The starting design is an 87-residue minibinder set against ribosome-binding factor A from Desulforamulus reducens.

Target sequence: MSHRPERVAEAIKKEVADLIRNDIKDPRIGFVTITGVEVTRDLSFAKIFISVMGSDAHRQETLSILQKSAGYMRSEIGRRIKLRHAPELIFKLDTSLDHGTRIAEILHEINSQEAKPTHE

Starting binder sequence: SIKRMIELMRELLEELKELGKEPDIEVVLQEAALKAIEKEIKEPTDKFIKENPDDEEARKILKKLYEEIIEQLEELAEDRRKRNNNQ

The two are predicted to dock like this:
């Protein structure tokens, strides 16, 4: 009923998280969190933002595996949510937590410089 | 050193620009967090400017970086308010 992109996005977020946890059986997929889903107004595409723990290489590998599984997940989502035409799934890495951590480190160092004594 | 402060402020500005490209900036950029960032850089900036009266080039660079960071923080805050209004 609620044909609005926001409600479809919430349903997709839930179902994709379940599929990744229980159906995509690839041991190279580490800890993955879905941080957001954006669905286009015409419901043609769903951008699925993920956070992956690990190195940049592991993050890219996980992204590749999930994108290769996107067709399978699209079919399952269409079945589970009962959509006439399930949106195409596009996985993207969410790096906002990495930026936030780096910002905190920078601010800490900025304020630590004030404590340096002068010996001259 | 004021040179290191300039490096840190440039890096901070770059991180804030990259964060503005993210589709959901809610986690890091709540309005209170944006104001906290501004508050945390103001006193050190003022201090390094006062403590380096003879290095006008460094002072000018640092002042400009501070202004750019404040502008970026305001842009991020405005983007957040637009998203809240669209809810």
């Amino acid at each position: 009923m609620s044909h609005r992109p926001e409600r479809v996005a919430e349903a997709i977020k839930k179902e994709v998280a379940d599929l990744i946890r229980n159906d995509i059986k690839d041991p190279r997929i580490g800890f993955v969190t879905i941080t957001g889903v954006e669905v286009t107004r015409d419901l043609s595409f769903a951008k699925i933002f993920i956070s992956v723990m690990g190195s940049d290489a592991h993050r890219q590998e996980t992204l590749s595996i999930l994108q290769k599984s996107a067709g399978y997940m699209r079919s399952e989502i269409g079945r589970r949510i009962k959509l006439r035409h399930a949106p195409e799934l596009i996985f993207k890495l969410d790096t906002s937590l990495d930026h936030g951590t780096r910002i905190a480190e920078i601010l800490h160092e900025i304020n630590s410089q004030e404590a340096k004594p002068t010996h001259e | 050193s004021i040179k290191r402060m300039i490096e840190l402020m440039r890096e901070l500005l770059e991180e804030l620009k990259e964060l503005g490209k993210e589709p959901d900036i809610e986690v890091v950029l709540q309005e209170a967090a944006l104001k906290a960032i501004e508050k945390e850089i103001k006193e050190p900036t003022d201090k390094f400017i006062k403590e380096n009266p003879d290095d006008e080039e460094a002072r000018k660079i640092l002042k400009k970086l501070y202004e750019e960071i404040i502008e970026q923080l305001e842009e991020l805050a405005e983007d957040r308010r637009k998203r809240n209004n669209n809810q």

The binder lays two helices against a helix near the target's C-terminus. From its first helix, M5, L8, L12 and L16 cover a hydrophobic strip formed by target I103, I106 and I110. Alongside, binder R4 and E11 form salt bridges with target E109 and R102, while the second helix meets target L107, I110, Q113 and E114.

Every structure here, and every gain, loss or lack of change, is a computed estimate rather than a measurement. Each design is made from, and compared with, the best one so far, called the baseline.

What happens when E15L and I41D are made together? Binder E15, in the first helix, hydrogen-bonds to target H99 and rests against R102 and I103. Binder I41, in the second, only grazes target L107 and I110. Computed binding goes down, and neither swap is kept. The binder cannot be placed reliably, so its new contacts are unknown. Losing a hydrogen bond and putting a charge beside hydrophobic residues are both plausible costs.

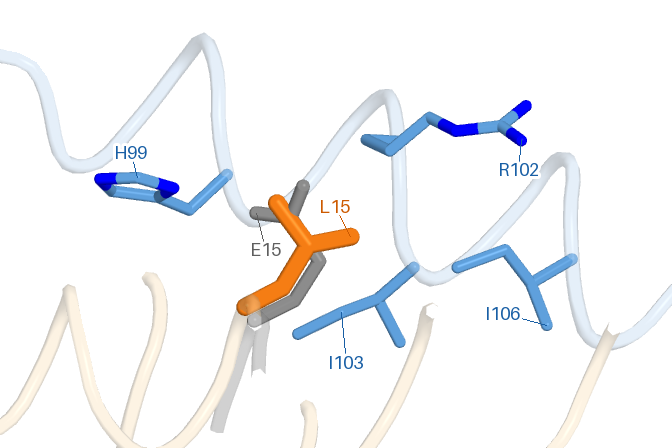
E15L overlaid on the earlier pose near target H99, R102, I103 and I106, with the old side chain gray, the new one orange and target residues blue. In every panel, a dashed line is a polar contact in that particular model; the text counts only contacts that most of the models share.

Does N52Y make a difference? N52 sits in a binder loop with no steady target contact. The swap is predicted to be neutral, and the baseline stays. The tyrosine finds no lasting partner either, probably because this position lies outside the interface.

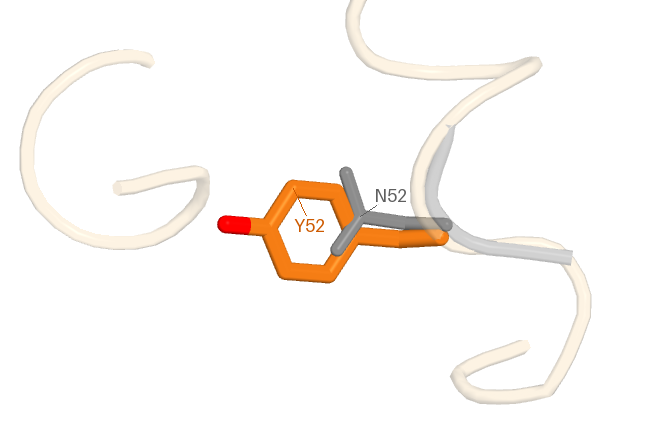
N52Y, with no target residue near enough to draw.

What about I41L and K47S in the second helix? Binder I41 brushes target L107 and I110, and binder K47 leans on target E114. Predicted affinity is about the same, so the pair is left behind. In a shifted pose, L41 sits more fully against the same two residues, while S47 just reaches target A115. Binder L12 gains target I106 and binder F48 and E51 gain target A115, but binder L19 leaves target H99. The gains and losses may cancel.

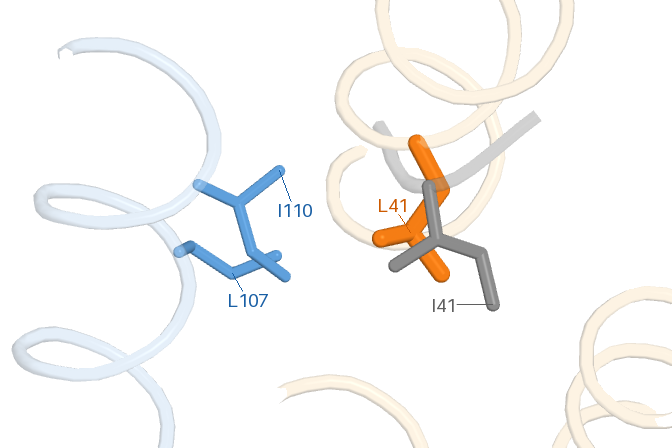
I41L beside target L107 and I110.

How does K47R fare? The binder's lysine lies against target E114. Computed binding goes up, and this design becomes the baseline. R47 hydrogen-bonds to the backbone of target Q113, and elsewhere binder V28 meets target V32. Arginine keeps the positive charge while offering more reach and more hydrogen-bond donors, which may help secure this end of the second helix.

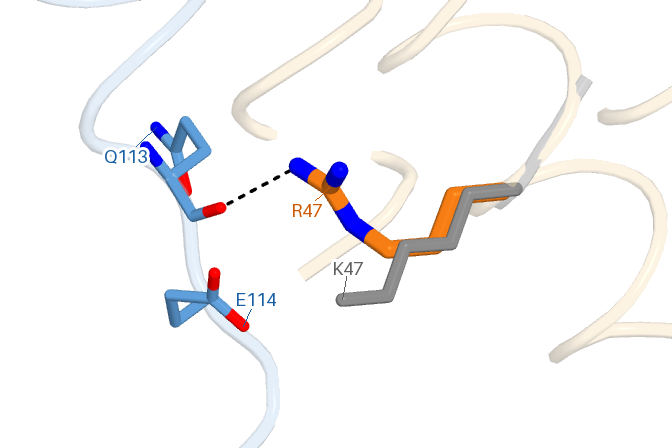
K47R with target Q113 and E114.

What does I25V do? I25, in the binder loop after the first helix, touches T33 on a target strand. Predicted affinity is lower, and the swap is dropped. V25 has no steady contact, and the pose moves. Binder L19 loses target F31 and T33, and binder D24 loses its backbone hydrogen bond to target K13, although binder V28 and I37 gain target S96 and L107, respectively. In this version of the loop, valine may be too short to hold the contact.

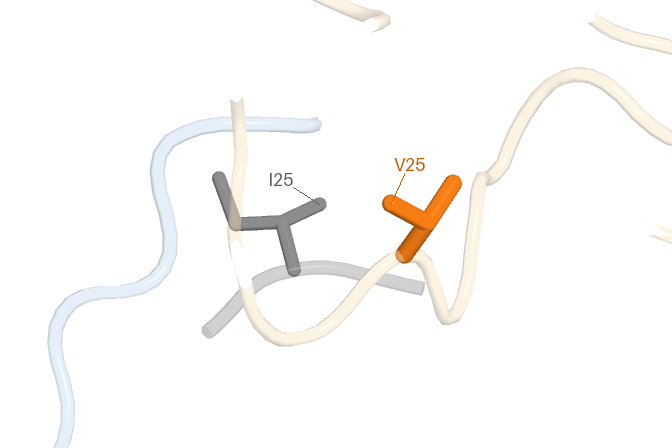
I25V, shown without target residues because none is close enough.

What comes of pairing D24G with V28I? Binder D24, in the same loop, hydrogen-bonds through its backbone to target K13. V28, on the binder's strand, pairs backbones with target V32 and nestles among target A17, I20, R21 and V32. Computed binding goes up sharply, and both swaps join the baseline. G24 and I28 keep those interactions, I28 also reaches target I34, and binder E26 gains a salt bridge with target R21. The extra methyl group probably fills the hydrophobic patch better, and glycine may ease the turn, but their contributions cannot be separated.

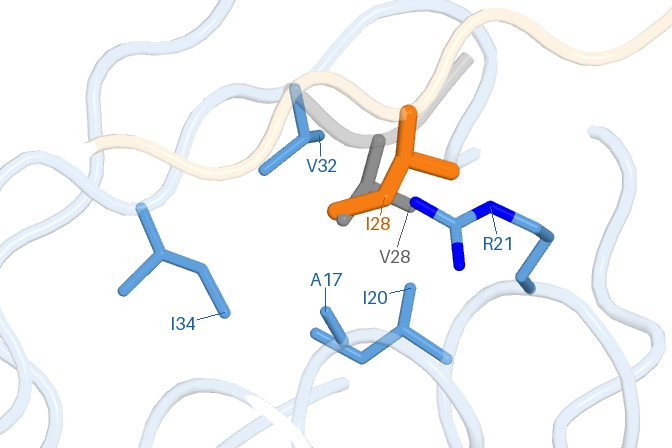
V28I among target A17, I20, R21, V32 and I34.

How does the binder respond to L12K and L29Q? L12, in its first helix, covers target I103, I106 and L107, while L29, on its strand, contacts target F31. The pair is predicted to be strongly deleterious and is discarded. No trustworthy pose emerges. Both swaps put polar groups against hydrophobic surface, and burying the lysine could be especially costly, though either may be responsible.

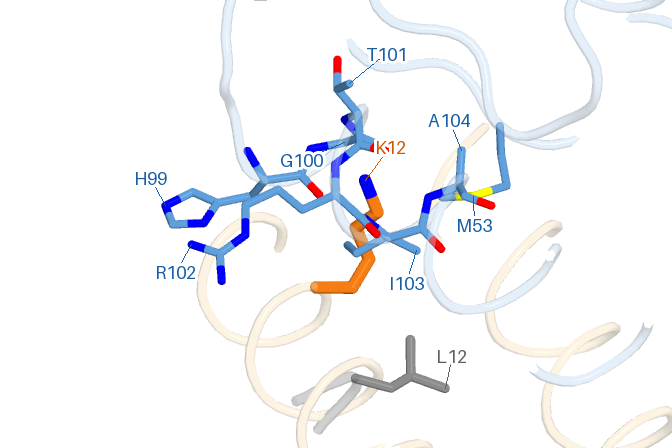
L12K overlaid on the earlier pose, with nearby target residues including M53, H99, I103 and A104.

What if M5A accompanies N52Y? Binder M5, early in the first helix, rests on target I110, and binder N52 has no steady partner. Predicted affinity is much lower, so the baseline stands. The placement is too uncertain to read contacts from. Since N52Y alone is neutral in the starting design, the likelier cause is that alanine cannot cover target I110 as methionine does.

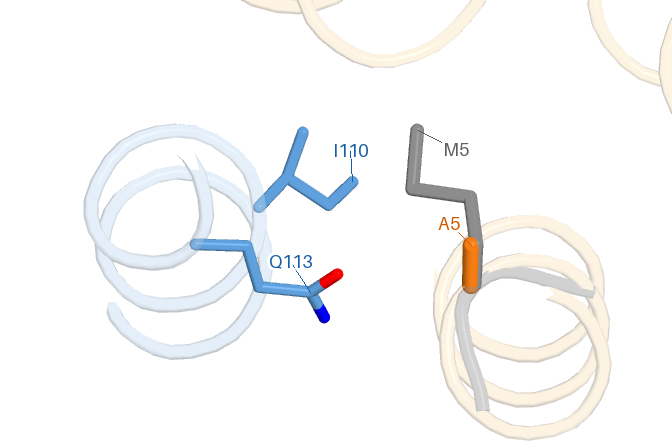
M5A overlaid on the earlier pose beside target I110 and Q113.

What is the effect of E11M? In the baseline, this first-helix glutamate only skims target I106. Computed binding goes down, and E11 stays. Methionine makes fuller contact with target I106, so the contacts do not explain the result. One possibility is the loss of charge attraction to target R102, the glutamate's partner in the starting design.

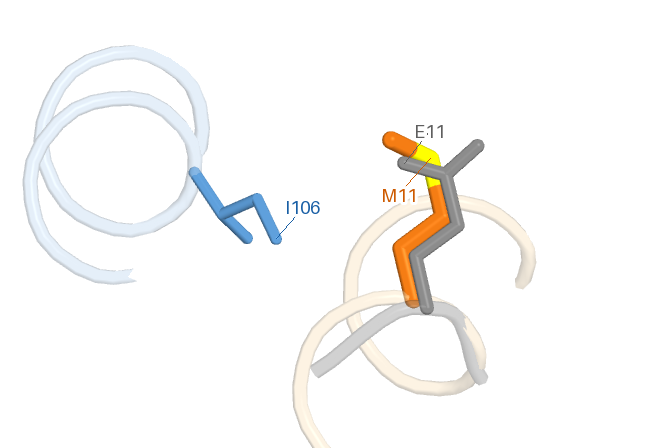
E11M next to target I106.

Does reversing a charge with D55K matter? D55 lies in a binder loop and has no lasting contact with the target. The swap is predicted to be highly deleterious and is not kept. K55 has no partner either, yet the pose changes. Binder S1 and E22 gain hydrogen bonds to target Q113 and T95, with E22 also nearing the like-charged target D94. Binder L19 loses target F31, and binder G24 and E26 lose target K13. Nothing local explains this, so the effect may be indirect.

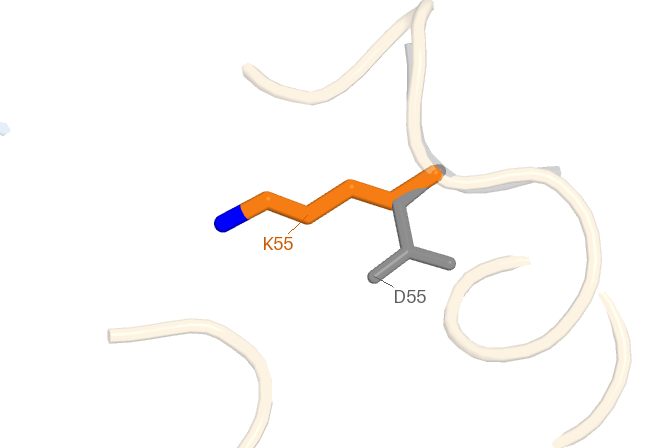
D55K, with no target residue within drawing range.

Where do L29I and F48N lead? L29, on the binder's strand, touches target F31, and F48, in its second helix, lies against target Q113. Computed binding falls steeply, leaving the baseline as it is. Neither new side chain holds a contact. As the binder shifts, its E11 and E40 reach target I106 and N111, but its L19 lets go of target F31 and its G24 and E26 of target K13. Branching near the backbone may fit poorly at position 29, though this design isolates neither swap.

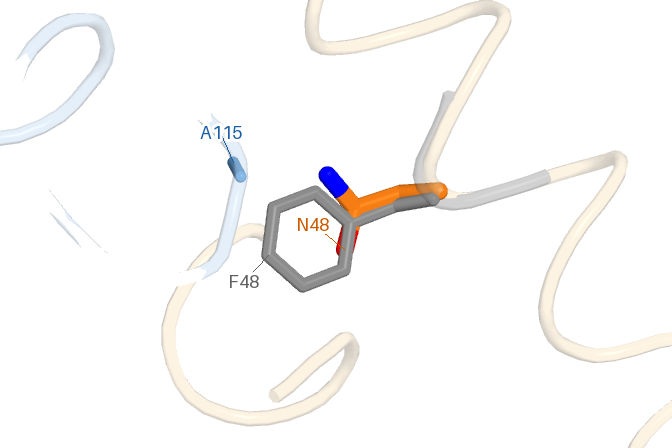
F48N near target A115.

What follows from Q30M? Q30, in the loop just past the binder's strand, shares a backbone hydrogen bond with target G30. Predicted affinity is far lower, and glutamine is retained. M30 has no steady contact, and the binder again loses those links to target F31 and K13, moving toward target D94, T95 and S96. Methionine could in principle make the same backbone bond, which suggests that glutamine's polar side chain helps hold the loop in place.

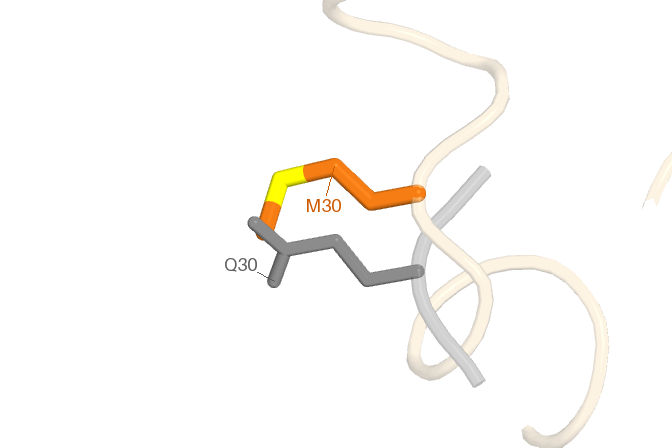
Q30M, with no target residue close enough to appear.

How do L19I and I37E play out? Binder L19, in the first helix, touches target F31, H99 and I103, and binder I37, in the second, also meets F31. Computed binding goes down a long way, and both swaps are set aside. I19 contacts target S96 and H99, E37 has no steady partner, and binder E26 loses target A17 and its salt bridge with target R21. Both positions give up target F31, so uncovering that ring is a likely cost.

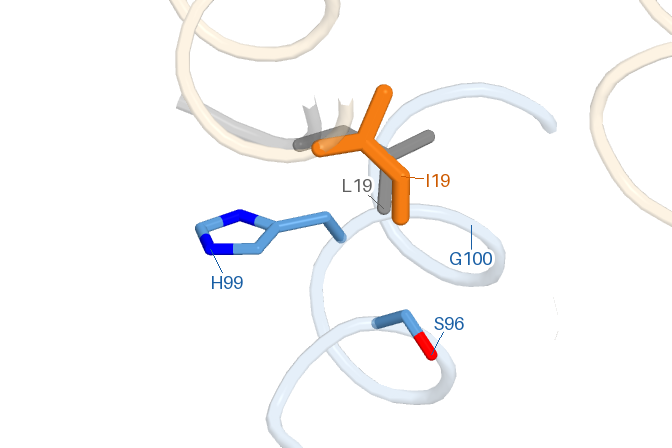
L19I with target S96, H99 and G100.

And E18N with E22Y? Binder E18, in the first helix, rests on target H99, which binder E22 brushes from the following loop. The combination is predicted to be deleterious and is not adopted. N18 keeps its contact, and Y22 settles against target F49, D94 and H99. However, the pose shifts, parting binder L19 from target F31 and binder G24 and E26 from target K13. The new packing seems not to repay those losses.

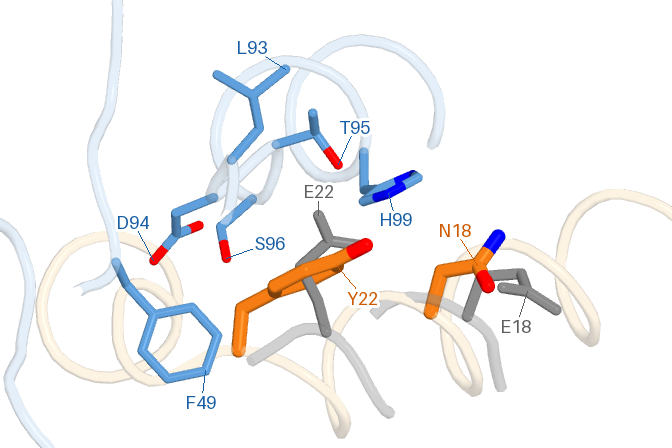
E22Y and E18N, with target residues including F49, D94 and H99.

What does I37N do on its own? Binder I37 reaches from the second helix to target F31. Predicted affinity is much lower, so isoleucine remains. N37 holds no contact, binder L19 slides from target F31 to S96, and the links to target K13 disappear. Like the design containing I37E, this suggests that position 37 needs a hydrophobic side chain against the ring.

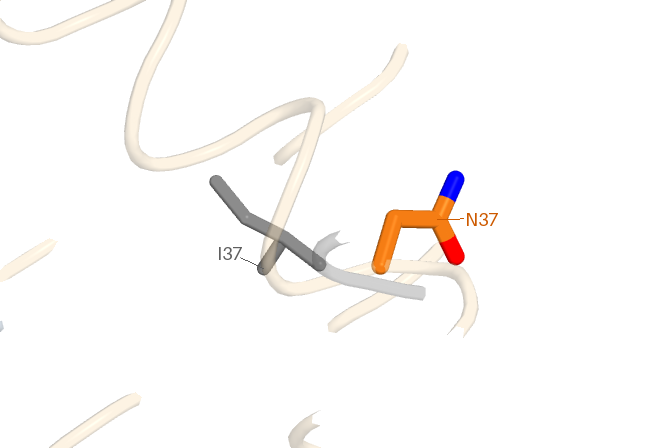
I37N, with no target residue near enough to be included.

What happens with R4S and L16M in the first helix? Binder R4 lightly touches target E109 and Q113, and binder L16 sits on target I103. Computed binding drops sharply, and neither swap is carried forward. S4 grazes target Q113 and M16 still meets target I103, but the binder shifts, its L19 leaving target F31 and its G24 and E26 leaving target K13. Either the lost positive charge near target E109 or the more flexible methionine could loosen the fit.

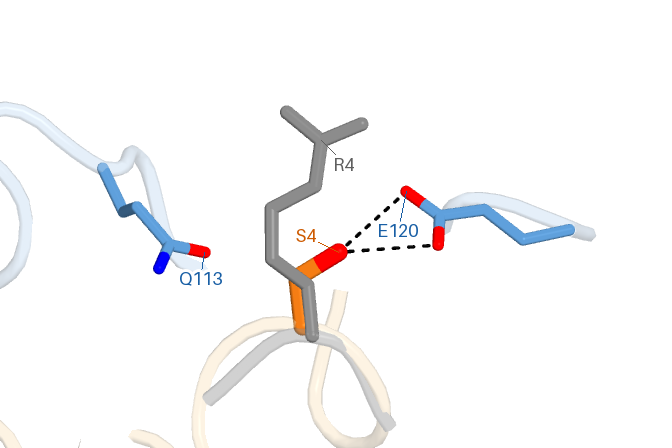
R4S with target Q113 and E120.

What results from combining I25V and F48N? Binder I25 now contacts target T35 from its loop, and binder F48 lies against target Q113. The pair is predicted to be beneficial and enters the baseline. V25 touches both target T33 and T35, while N48 only skims target Q113. Binder E11 and E22 gain target I106 and L97, and binder R81 forms a salt bridge with target E15. Each swap has appeared in a design with lower predicted affinity, so context seems to matter. G24 and I28 may position the loop to suit valine, and F48N now comes without L29I, but neither swap can be credited alone.

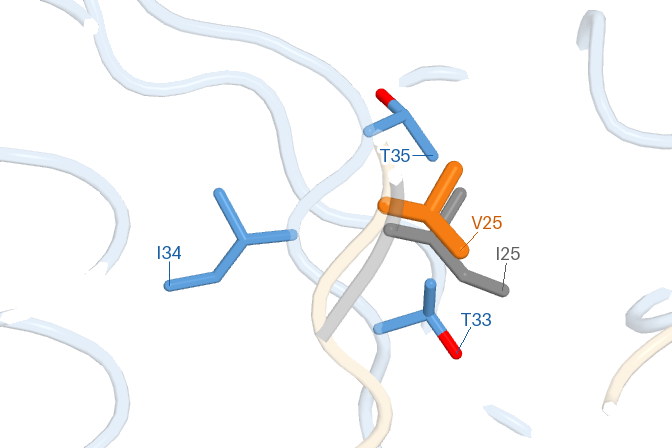
I25V beside target T33, I34 and T35.

The best design overall carries D24G, I25V, V28I, K47R and F48N. Its predicted affinity is far higher than the starting design's, and its interface is modelled with confidence.

Final binder sequence: SIKRMIELMRELLEELKELGKEPGVEVILQEAALKAIEKEIKEPTDRNIKENPDDEEARKILKKLYEEIIEQLEELAEDRRKRNNNQ

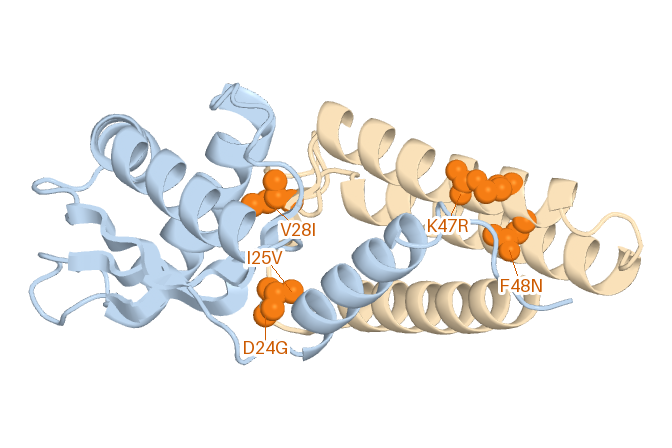
The whole final complex, with the target pale blue, the binder pale orange and side chains that differ from the start as orange spheres.

What does this target want from a binder? The predictions favor holding two surfaces at once. Along the target helix bearing I103, I106, L107 and I110, they favor hydrophobic binder residues M5, L8, L12, L16 and I41, bordered by R4, E11 and E15 as polar partners for target E109, R102 and H99. At the target strand from F31 to T35, they favor backbone pairing through binder E26 and I28, with I28 filling the adjacent hydrophobic patch. Small G24 and V25 lead into that binder strand, and polar Q30 anchors its far end with hydrogen bonds to the target's backbone. Between the two surfaces, hydrophobic binder L19, L29 and I37 surround target F31, and at the rim arginine is favored over lysine at binder position 47.

The predictions disfavor designs that put polar or much smaller side chains at the central hydrophobic positions, and those that gain new contacts while giving up target F31 and K13. They also suggest caution with charge reversals away from the interface, and a second look at a rejected swap once its neighbors have changed.